The target was an RGS domain-containing protein from Rhabditida.

Target sequence: MVVCCFGHFLKGEFSDENVDFWIECEEFRKMKEGKKSTIQKAHSIYNKYIAEQSPKEVNLDSDTRAATKAALENGAKPNMFSLAQTRIEQLMAKDSYRRFFKIKIIPGSINK

Starting binder sequence: ESIIEVALRRLKEAVANGQPRAAEFPAMVIVRLAKKLDVKEVEEVYREVKSIRRAAEASKSSDKEIEEILDELIEFLEQLLKAKRSQ

Folding the sequences together gives this model.
């Protein structure tokens, strides 16, 4: 039996930005439309997760990224991240996330 | 409704519908958020997930992959509780 290169042990904090993005989008849905604080929060989420080379950039196709940017400029409605959210949910449903889920539950990650 | 309550509701719905792909994401949200909860709050989440697991076992439409996801989440919560209780 060949010792695998541990593809299923490739780990890190990468999956956390997808979950963090989703969580922030759900919080944003509850914010009141039209307020300056809502617009500021929308820009914060975009610049953190969606803008190219952002600090917690999530993996989105260019069409989804462009649609979200347009929605940001069009008043930052509470559902403006819905398309991106759905794409991230679909990404996280793939087998690779399932394998990382099993691996990351191990007690060492809990104590951190 | 808090985000962890949303995740628990979505997990319950995915389990009821026999849709393991729909269950994976809520489970990951629960894992992410539960790490930040106090021991009492984690105990409440644990009881809710255990209730969902019992409902899945009682249902003849339960999917084997769904049962695996729930069992892994339960194991995570049990280990998390052990860690928080020893602090």
């Amino acid at each position: 039996m060949v010792v695998c290169c541990f593809g299923h042990f490739l780990k890190g904090e990468f999956s956390d930005e997808n979950v963090d993005f989703w969580i922030e989008c759900e919080e944003f849905r509850k914010m009141k439309e039209g307020k300056k604080s809502t617009i500021q929060k929308a820009h914060s989420i975009y610049n953190k997760y969606i803008a190219e080379q952002s600090p917690k950039e999530v993996n989105l196709d260019s069409d989804t990224r462009a649609a979200t940017k347009a929605a940001l400029e069009n008043g930052a409605k509470p559902n403006m991240f819905s398309l991106a959210q759905t794409r991230i949910e679909q990404l996280m449903a793939k087998d690779s996330y399932r394998r990382f889920f099993k691996i990351k539950i191990i007690p060492g990650s809990i104590n951190k | 409704e808090s985000i962890i309550e949303v995740a628990l509701r979505r997990l319950k719905e995915a389990v009821a519908n026999g849709q393991p792909r729909a269950a994976e994401f809520p489970a990951m949200v629960i894992v992410r958020l539960a790490k930040k909860l106090d021991v009492k709050e984690v105990e409440e989440v644990y009881r809710e997930v255990k209730s969902i697991r019992r409902a899945a076992e009682a249902s003849k439409s339960s999917d084997k992959e769904i049962e695996e996801i729930l069992d892994e989440l339960i194991e995570f919560l049990e280990q998390l509780l052990k860690a928080k209780r020893s602090q």

All structures and binding effects described here were computed, and only experiments could confirm them.

## Mutant 1: I3V

The I3V edit was predicted to boost affinity for the target. In the binder's first helix, I3 had rested against target I23 and E27. The shorter valine kept both contacts and added target E26 as the binder repositioned. A smaller branched side chain may have let this helix settle more comfortably against the target. The mutant became the baseline.

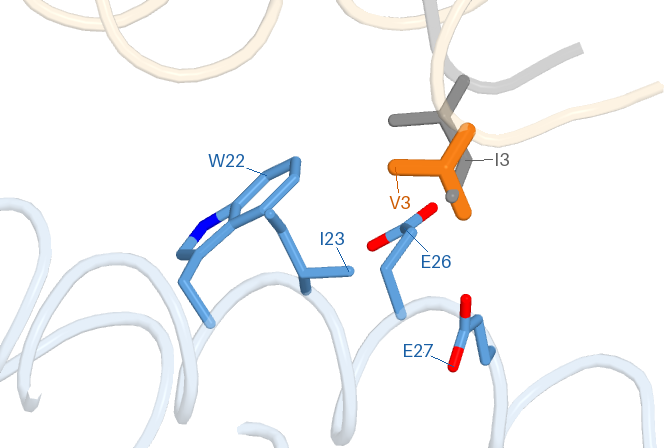
The I3V edit near target W22, I23, E26 and E27, with the old side chain gray, the new one orange and target residues blue, as in all close-ups. In every panel, a dashed line is a polar contact in that particular model; the text goes by what most predictions agree on, which may be fewer bonds.

## Mutant 2: I69V

Predicted affinity for the I69V variant stayed about the same. I69, in the binder's fourth helix, had no consistent partner on the target. In an altered binding orientation, V69 met target R98, while binder E24 lost contact with target Y97. These changes may have offset each other, and the edit was not kept.

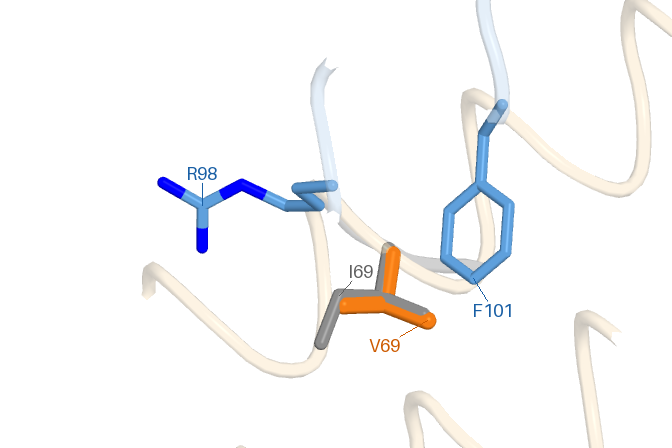
The I69V edit near target R98 and F101, with the old binder overlaid on the new pose.

## Mutant 3: E1Y

Carrying E1Y, the binder was expected to attach less firmly than the baseline. This terminal loop residue formed a backbone hydrogen bond to target K30 both before and after the edit. The binder moved, but the contacts did not explain the decline. E1 was retained.

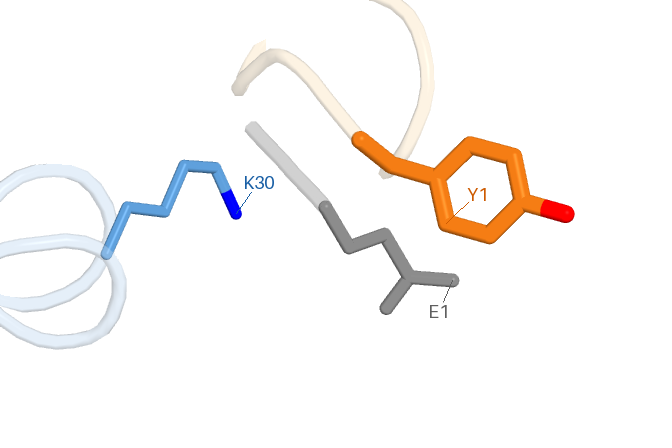
The E1Y edit beside target K30.

## Mutant 4: R21W and E72W

The binder bearing R21W and E72W was predicted to stick about as well as the baseline. In the second helix, R21 had hydrogen-bonded to the backbone of target A93, whereas W21 only grazed target R98. In the fourth helix, E72 had brushed target F100 and K104, whereas W72 lay against target F6 in a shifted complex. New aromatic packing may have compensated for the lost hydrogen bond, but the two effects could not be separated. Neither edit was kept.

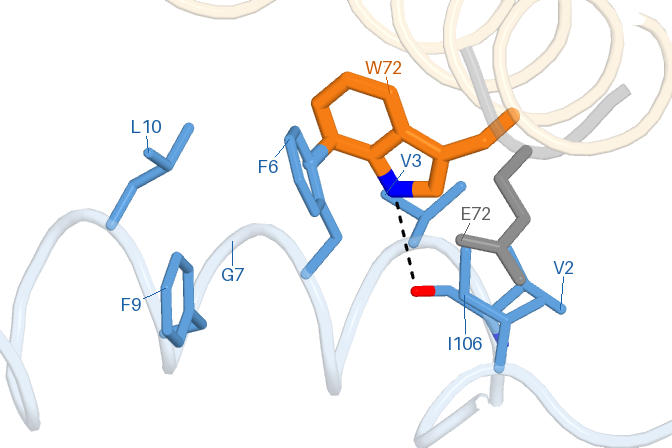
The E72W edit near target V2, V3, F6, G7, F9, L10 and I106.

## Mutant 5: E68I

The E68I edit left computed affinity essentially unchanged. Neither residue at this fourth-helix position made a persistent contact with the target. The binder adopted a different placement, bringing its M28 against target F9 and M92 and its E72 against target F6. The extra packing brought no evident advantage, and the baseline stood.

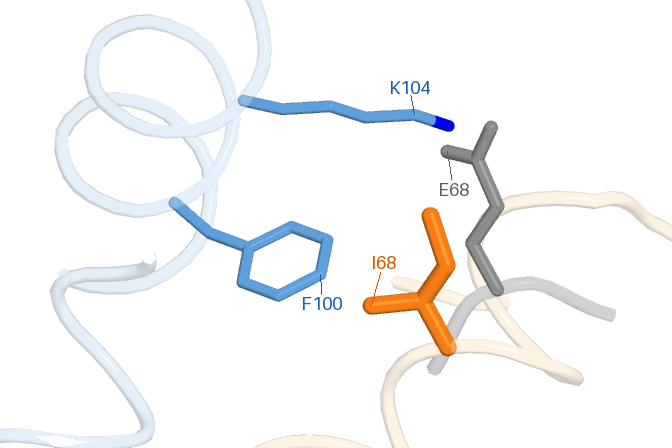
The E68I edit near target F100 and K104.

## Mutant 6: E68R

Predicted affinity for the E68R variant went up. Like the glutamate, the arginine had no steady target partner, but the binder sat differently. Binder E24 left target Y97 to contact C5 and hydrogen-bond to its backbone, and binder A27 met target F6. Binder V3 lost its contact with target E27.

The benefit therefore appeared indirect, perhaps because the positive charge favored the new placement. Merely removing the acid, as in E68I, had not been enough. E68R joined I3V in the baseline.

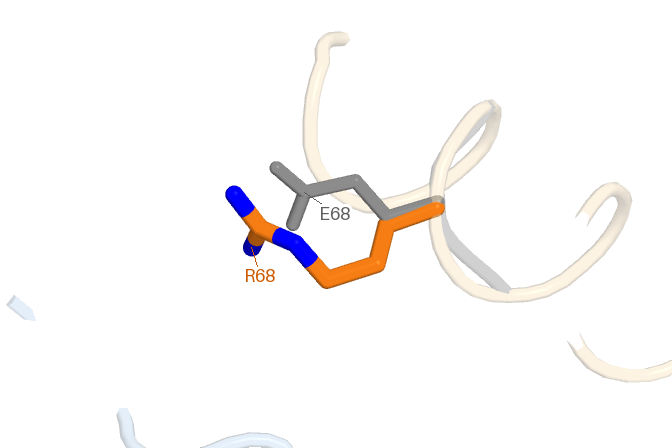
The E68R edit, with the old binder overlaid on the new pose and no target residue close enough to be drawn.

## Mutant 7: P26F and R32K

Carrying P26F and R32K, the binder was predicted to attach far more firmly. Both edits lay in the second helix. P26 had made no lasting target contact, whereas F26 nestled against target W22 and E89. Phenylalanine offers a broad nonpolar face to a tryptophan, and replacing proline restores a backbone hydrogen-bond donor that can steady a helix.

R32 had formed salt bridges with target D16 and D20 and touched V19 and I23, but lay near the like charge of target K56. K32 kept D20 and V19, added F14, and gave up D16, I23 and the proximity to K56. Elsewhere, binder V3 gained target E27 and K30, binder V6 gained target E26, and binder F25 lost target E89. This mutant alone could not apportion the credit, and both edits entered the baseline.

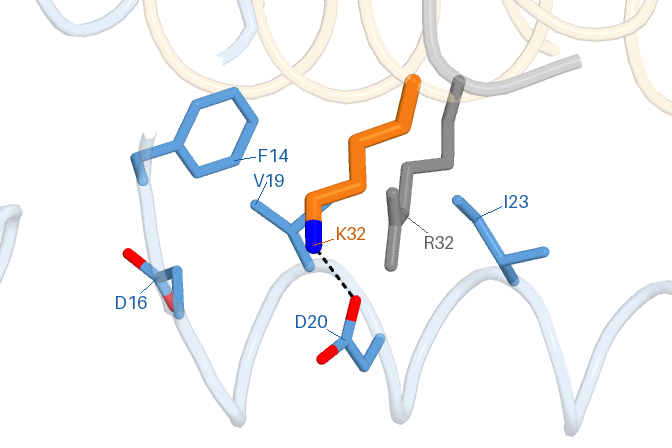
The R32K edit near target F14, D16, V19, D20 and I23.

## Mutant 8: K32R

The binder bearing the K32R reversion was expected to stick about as well as the baseline. Arginine gave up target F14, recovered I23 and the salt bridge to D16, and preserved the contacts with V19 and D20. Either long, basic side chain apparently suited this patch of acidic and nonpolar residues. Because the advantage survived the reversion, P26F was the likely source of the preceding large gain. K32 remained in the baseline.

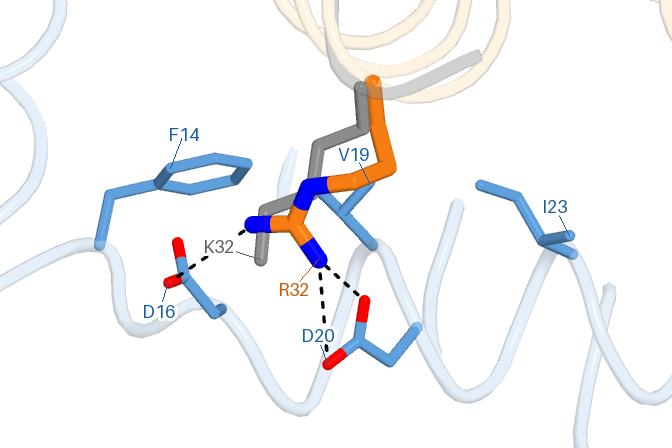
The K32R edit near target F14, D16, V19, D20 and I23.

## Mutant 9: L73I

The L73I edit had little effect on modelled affinity. L73, in the fourth helix, had no regular target contact, while isoleucine reached target F6. Binder R68 and E72 already touched that ring, so further packing there may have added little. The edit was not adopted.

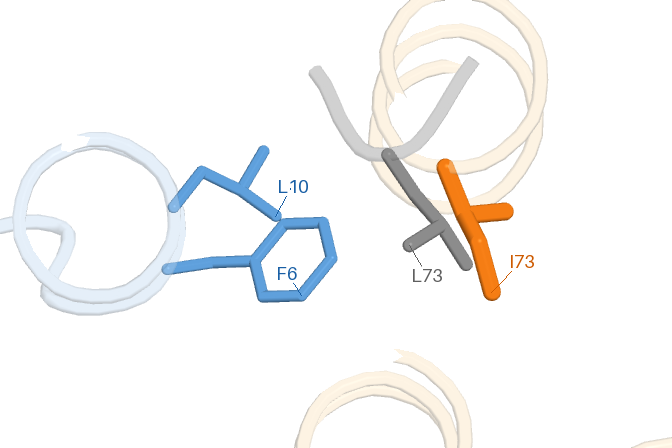
The L73I edit near target F6 and L10.

## Mutant 10: L33N

Predicted affinity for the L33N variant went down. L33, in the second helix, had lain against target I23, whereas asparagine only skimmed I23 and E27. Binder K36 gained a salt bridge to target E27, and binder V3 lost target K30. A shorter, polar side chain probably covered the hydrophobic I23 poorly, and the new salt bridge did not appear to compensate. L33 was retained.

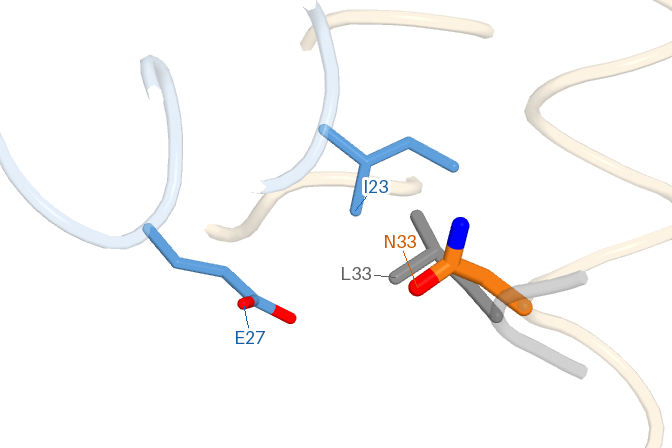
The L33N edit near target I23 and E27.

## Mutant 11: E72D

Carrying E72D, the binder was predicted to attach with roughly equal firmness. The shorter acid still reached target F6, although binder F76 lost contact with target L10. Neither the length of the side chain at 72 nor the F76 contact seemed critical, and the baseline was unchanged.

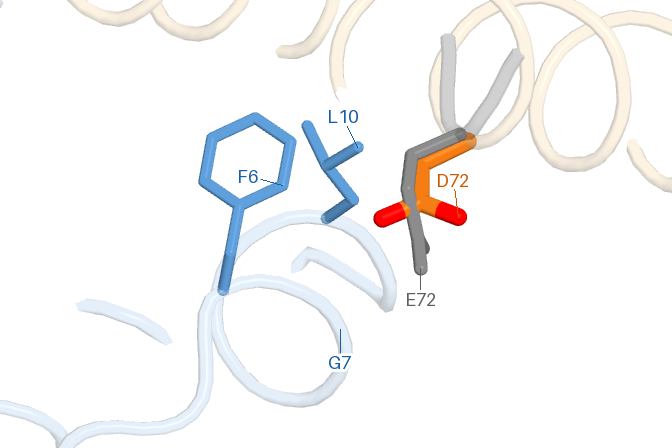
The E72D edit near target F6, G7 and L10.

## Mutant 12: V31K

The binder bearing V31K was computed to stick about as well as the baseline. V31, in the second helix, had touched target L10, but lysine found no stable partner. As the binder moved, its M28, E72 and F76 lost target F9, F6 and L10, respectively. The tolerance of these losses suggested that this nonpolar patch of the target contributed little. The edit was set aside.

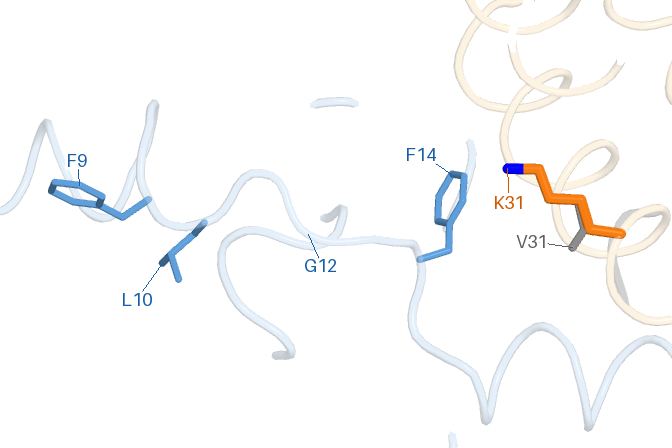
The V31K edit near target F9, L10, G12 and F14.

## Mutant 13: F25Y and K32R

Together, F25Y and K32R left predicted affinity about where it was. F25, in the second helix, had fitted against target N18, V19, W22 and M92. Tyrosine preserved these contacts, added target E89 and hydrogen-bonded to the backbone of N18. R32 kept target F14 and the D20 salt bridge, exchanged V19 for I23, and hydrogen-bonded to the backbone of F14. Binder A7 also met target W22.

Since K32R alone had been neutral, the site at 25 appeared to accept either aromatic ring. The new hydrogen bonds may only have repaid the cost of displacing water. Neither edit was carried forward.

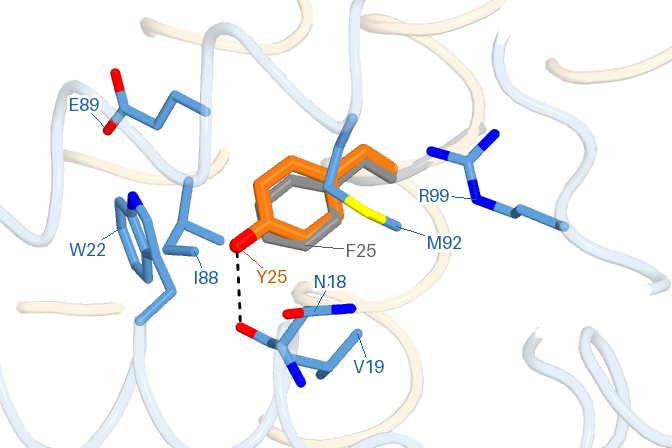
The F25Y edit near target N18, V19, W22, I88, E89, M92 and R99.

## Mutant 14: K35E

Predicted affinity for the K35E variant held roughly steady. K35, in the second helix, had hydrogen-bonded to the backbone of target G12, while glutamate made no sustained contact. The binder shifted, its F76 traded target L10 for I103, and its M28 and E72 lost target F9 and F6. The G12 bond thus seemed dispensable, although K35 stayed in the baseline.

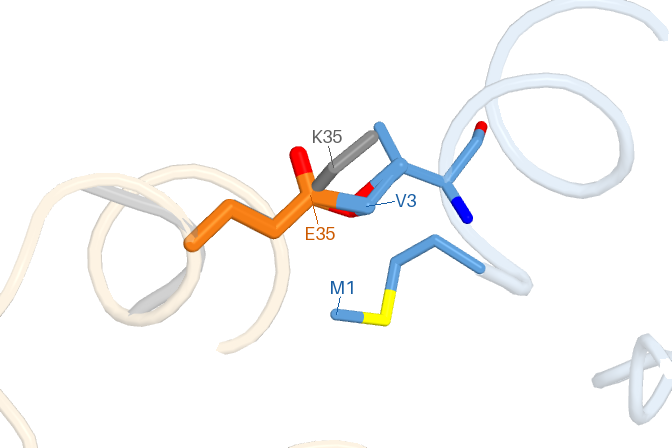
The K35E edit near target M1 and V3, with the old binder overlaid on the new pose.

## Mutant 15: E1L

Carrying E1L, the binder was expected to attach about as firmly as before. Leucine preserved the backbone hydrogen bond to target K30, suggesting that the terminal residue did not need a negative charge. The edit was not kept.

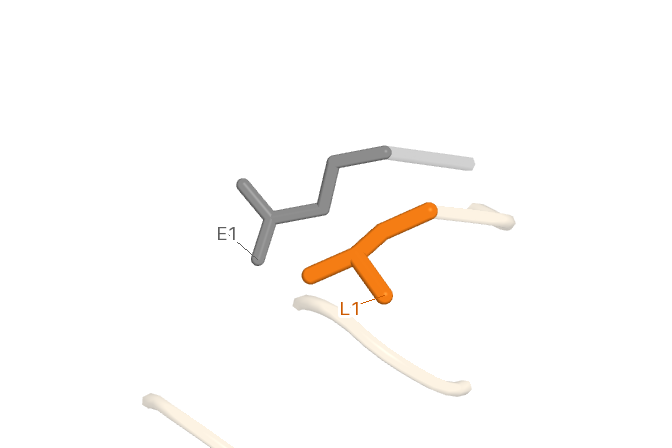
The E1L edit, with no target residue close enough to be drawn.

## Mutant 16: E1A

The binder bearing E1A was predicted to stick about as well as the baseline. Even alanine maintained the bond to target K30, as expected of a main-chain interaction. Loss of the acid was thus an unlikely explanation for the E1Y result, which may have reflected the aromatic ring or the earlier baseline. E1 was left in place.

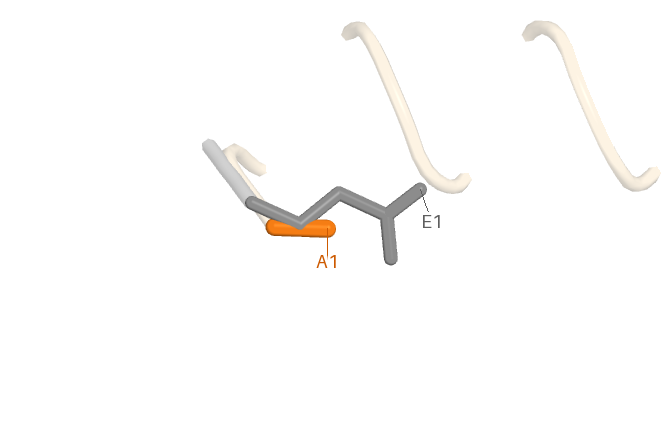
The E1A edit, with no target residue close enough to be drawn.

## Mutant 17: R68E

The R68E reversion made little difference to computed affinity. In this baseline, R68 leaned against target F6, and glutamate lost that contact. The earlier benefit of arginine therefore seemed to depend on context, perhaps fading once F26 helped to seat the binder. R68 was nevertheless retained.

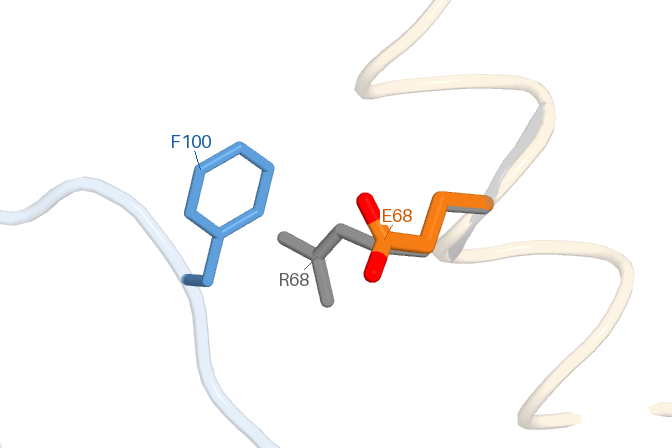
The R68E edit near target F100, with the old binder overlaid on the new pose.

## Mutant 18: E72I

Predicted affinity for the E72I variant remained about the same. Isoleucine kept the contact with target F6 and added F9 and I105. Although a nonpolar side chain suited these neighbors chemically, it fared no better than glutamate or aspartate, suggesting a permissive position. The baseline stood.

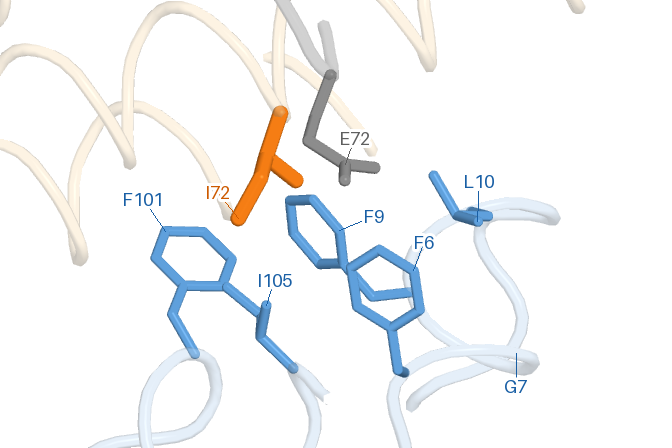
The E72I edit near target F6, G7, F9, L10, F101 and I105.

## Mutant 19: F76G

Carrying F76G, the binder was predicted to attach with about equal firmness. F76, in the fourth helix, had covered target L10, whereas glycine came only marginally into contact with target I103 and I105. In the rearranged complex, binder L80 met target I110 and binder E72 lost target F6. Tolerance of the loss of an entire ring again suggested a secondary role for this helix. The edit was not adopted.

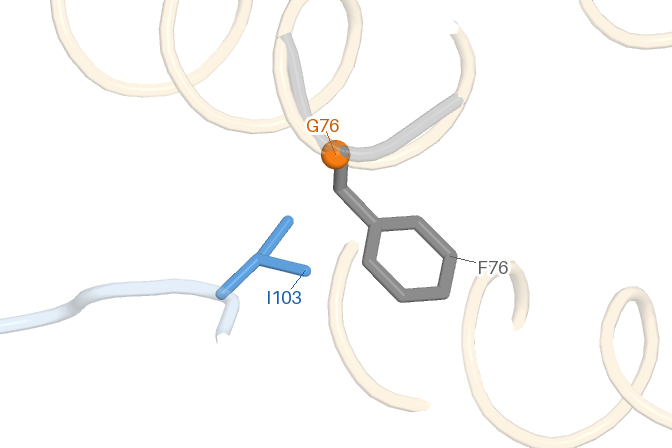
The F76G edit near target I103, with the old binder overlaid on the new pose.

## Best design and target preferences

The best design was mutant 7, which carried I3V, P26F, R32K and E68R. It was predicted to bind far better than the starting binder, and its interface was modelled with confidence.

Final binder sequence: ESVIEVALRRLKEAVANGQPRAAEFFAMVIVKLAKKLDVKEVEEVYREVKSIRRAAEASKSSDKEIERILDELIEFLEQLLKAKRSQ

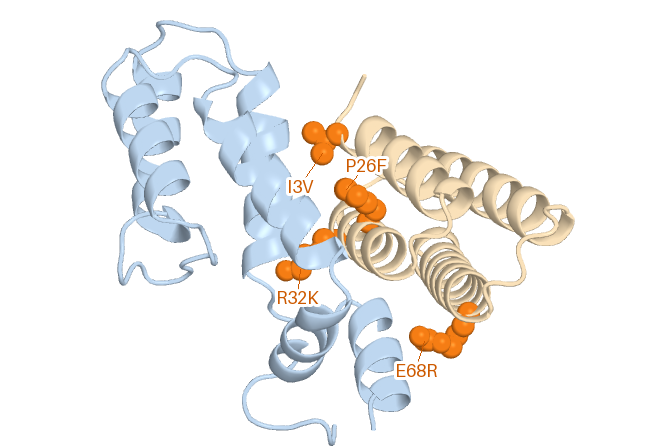
The whole final complex, with the target pale blue, the binder pale orange and the side chains that differ from the start as orange spheres.

The predictions favored a nonpolar face on the binder's second helix, set against target V19, W22 and I23. The strongest preference appeared to be phenylalanine rather than proline at binder position 26, beside target W22 and E89. Around it, the models supported phenylalanine or tyrosine at 25, leucine at 33 to cover target I23, and lysine or arginine at 32 to pair with target D20. In the first helix, valine was preferred to isoleucine at 3, next to target E26, E27 and K30. Binder V6, M28 and V29 and the salt bridge from binder R10 to target E89 also belonged to the interface, but were never varied.

Binder positions 31, 35, 69, 72, 73 and 76 tolerated the substitutions tried, and arginine at 68 helped only in the earlier context. Extra packing around target F6, F9 and L10 brought no clear predicted gain. The predictions argued against proline at 26, a short polar residue such as asparagine at 33 and, for reasons the contacts left unclear, tyrosine at 1.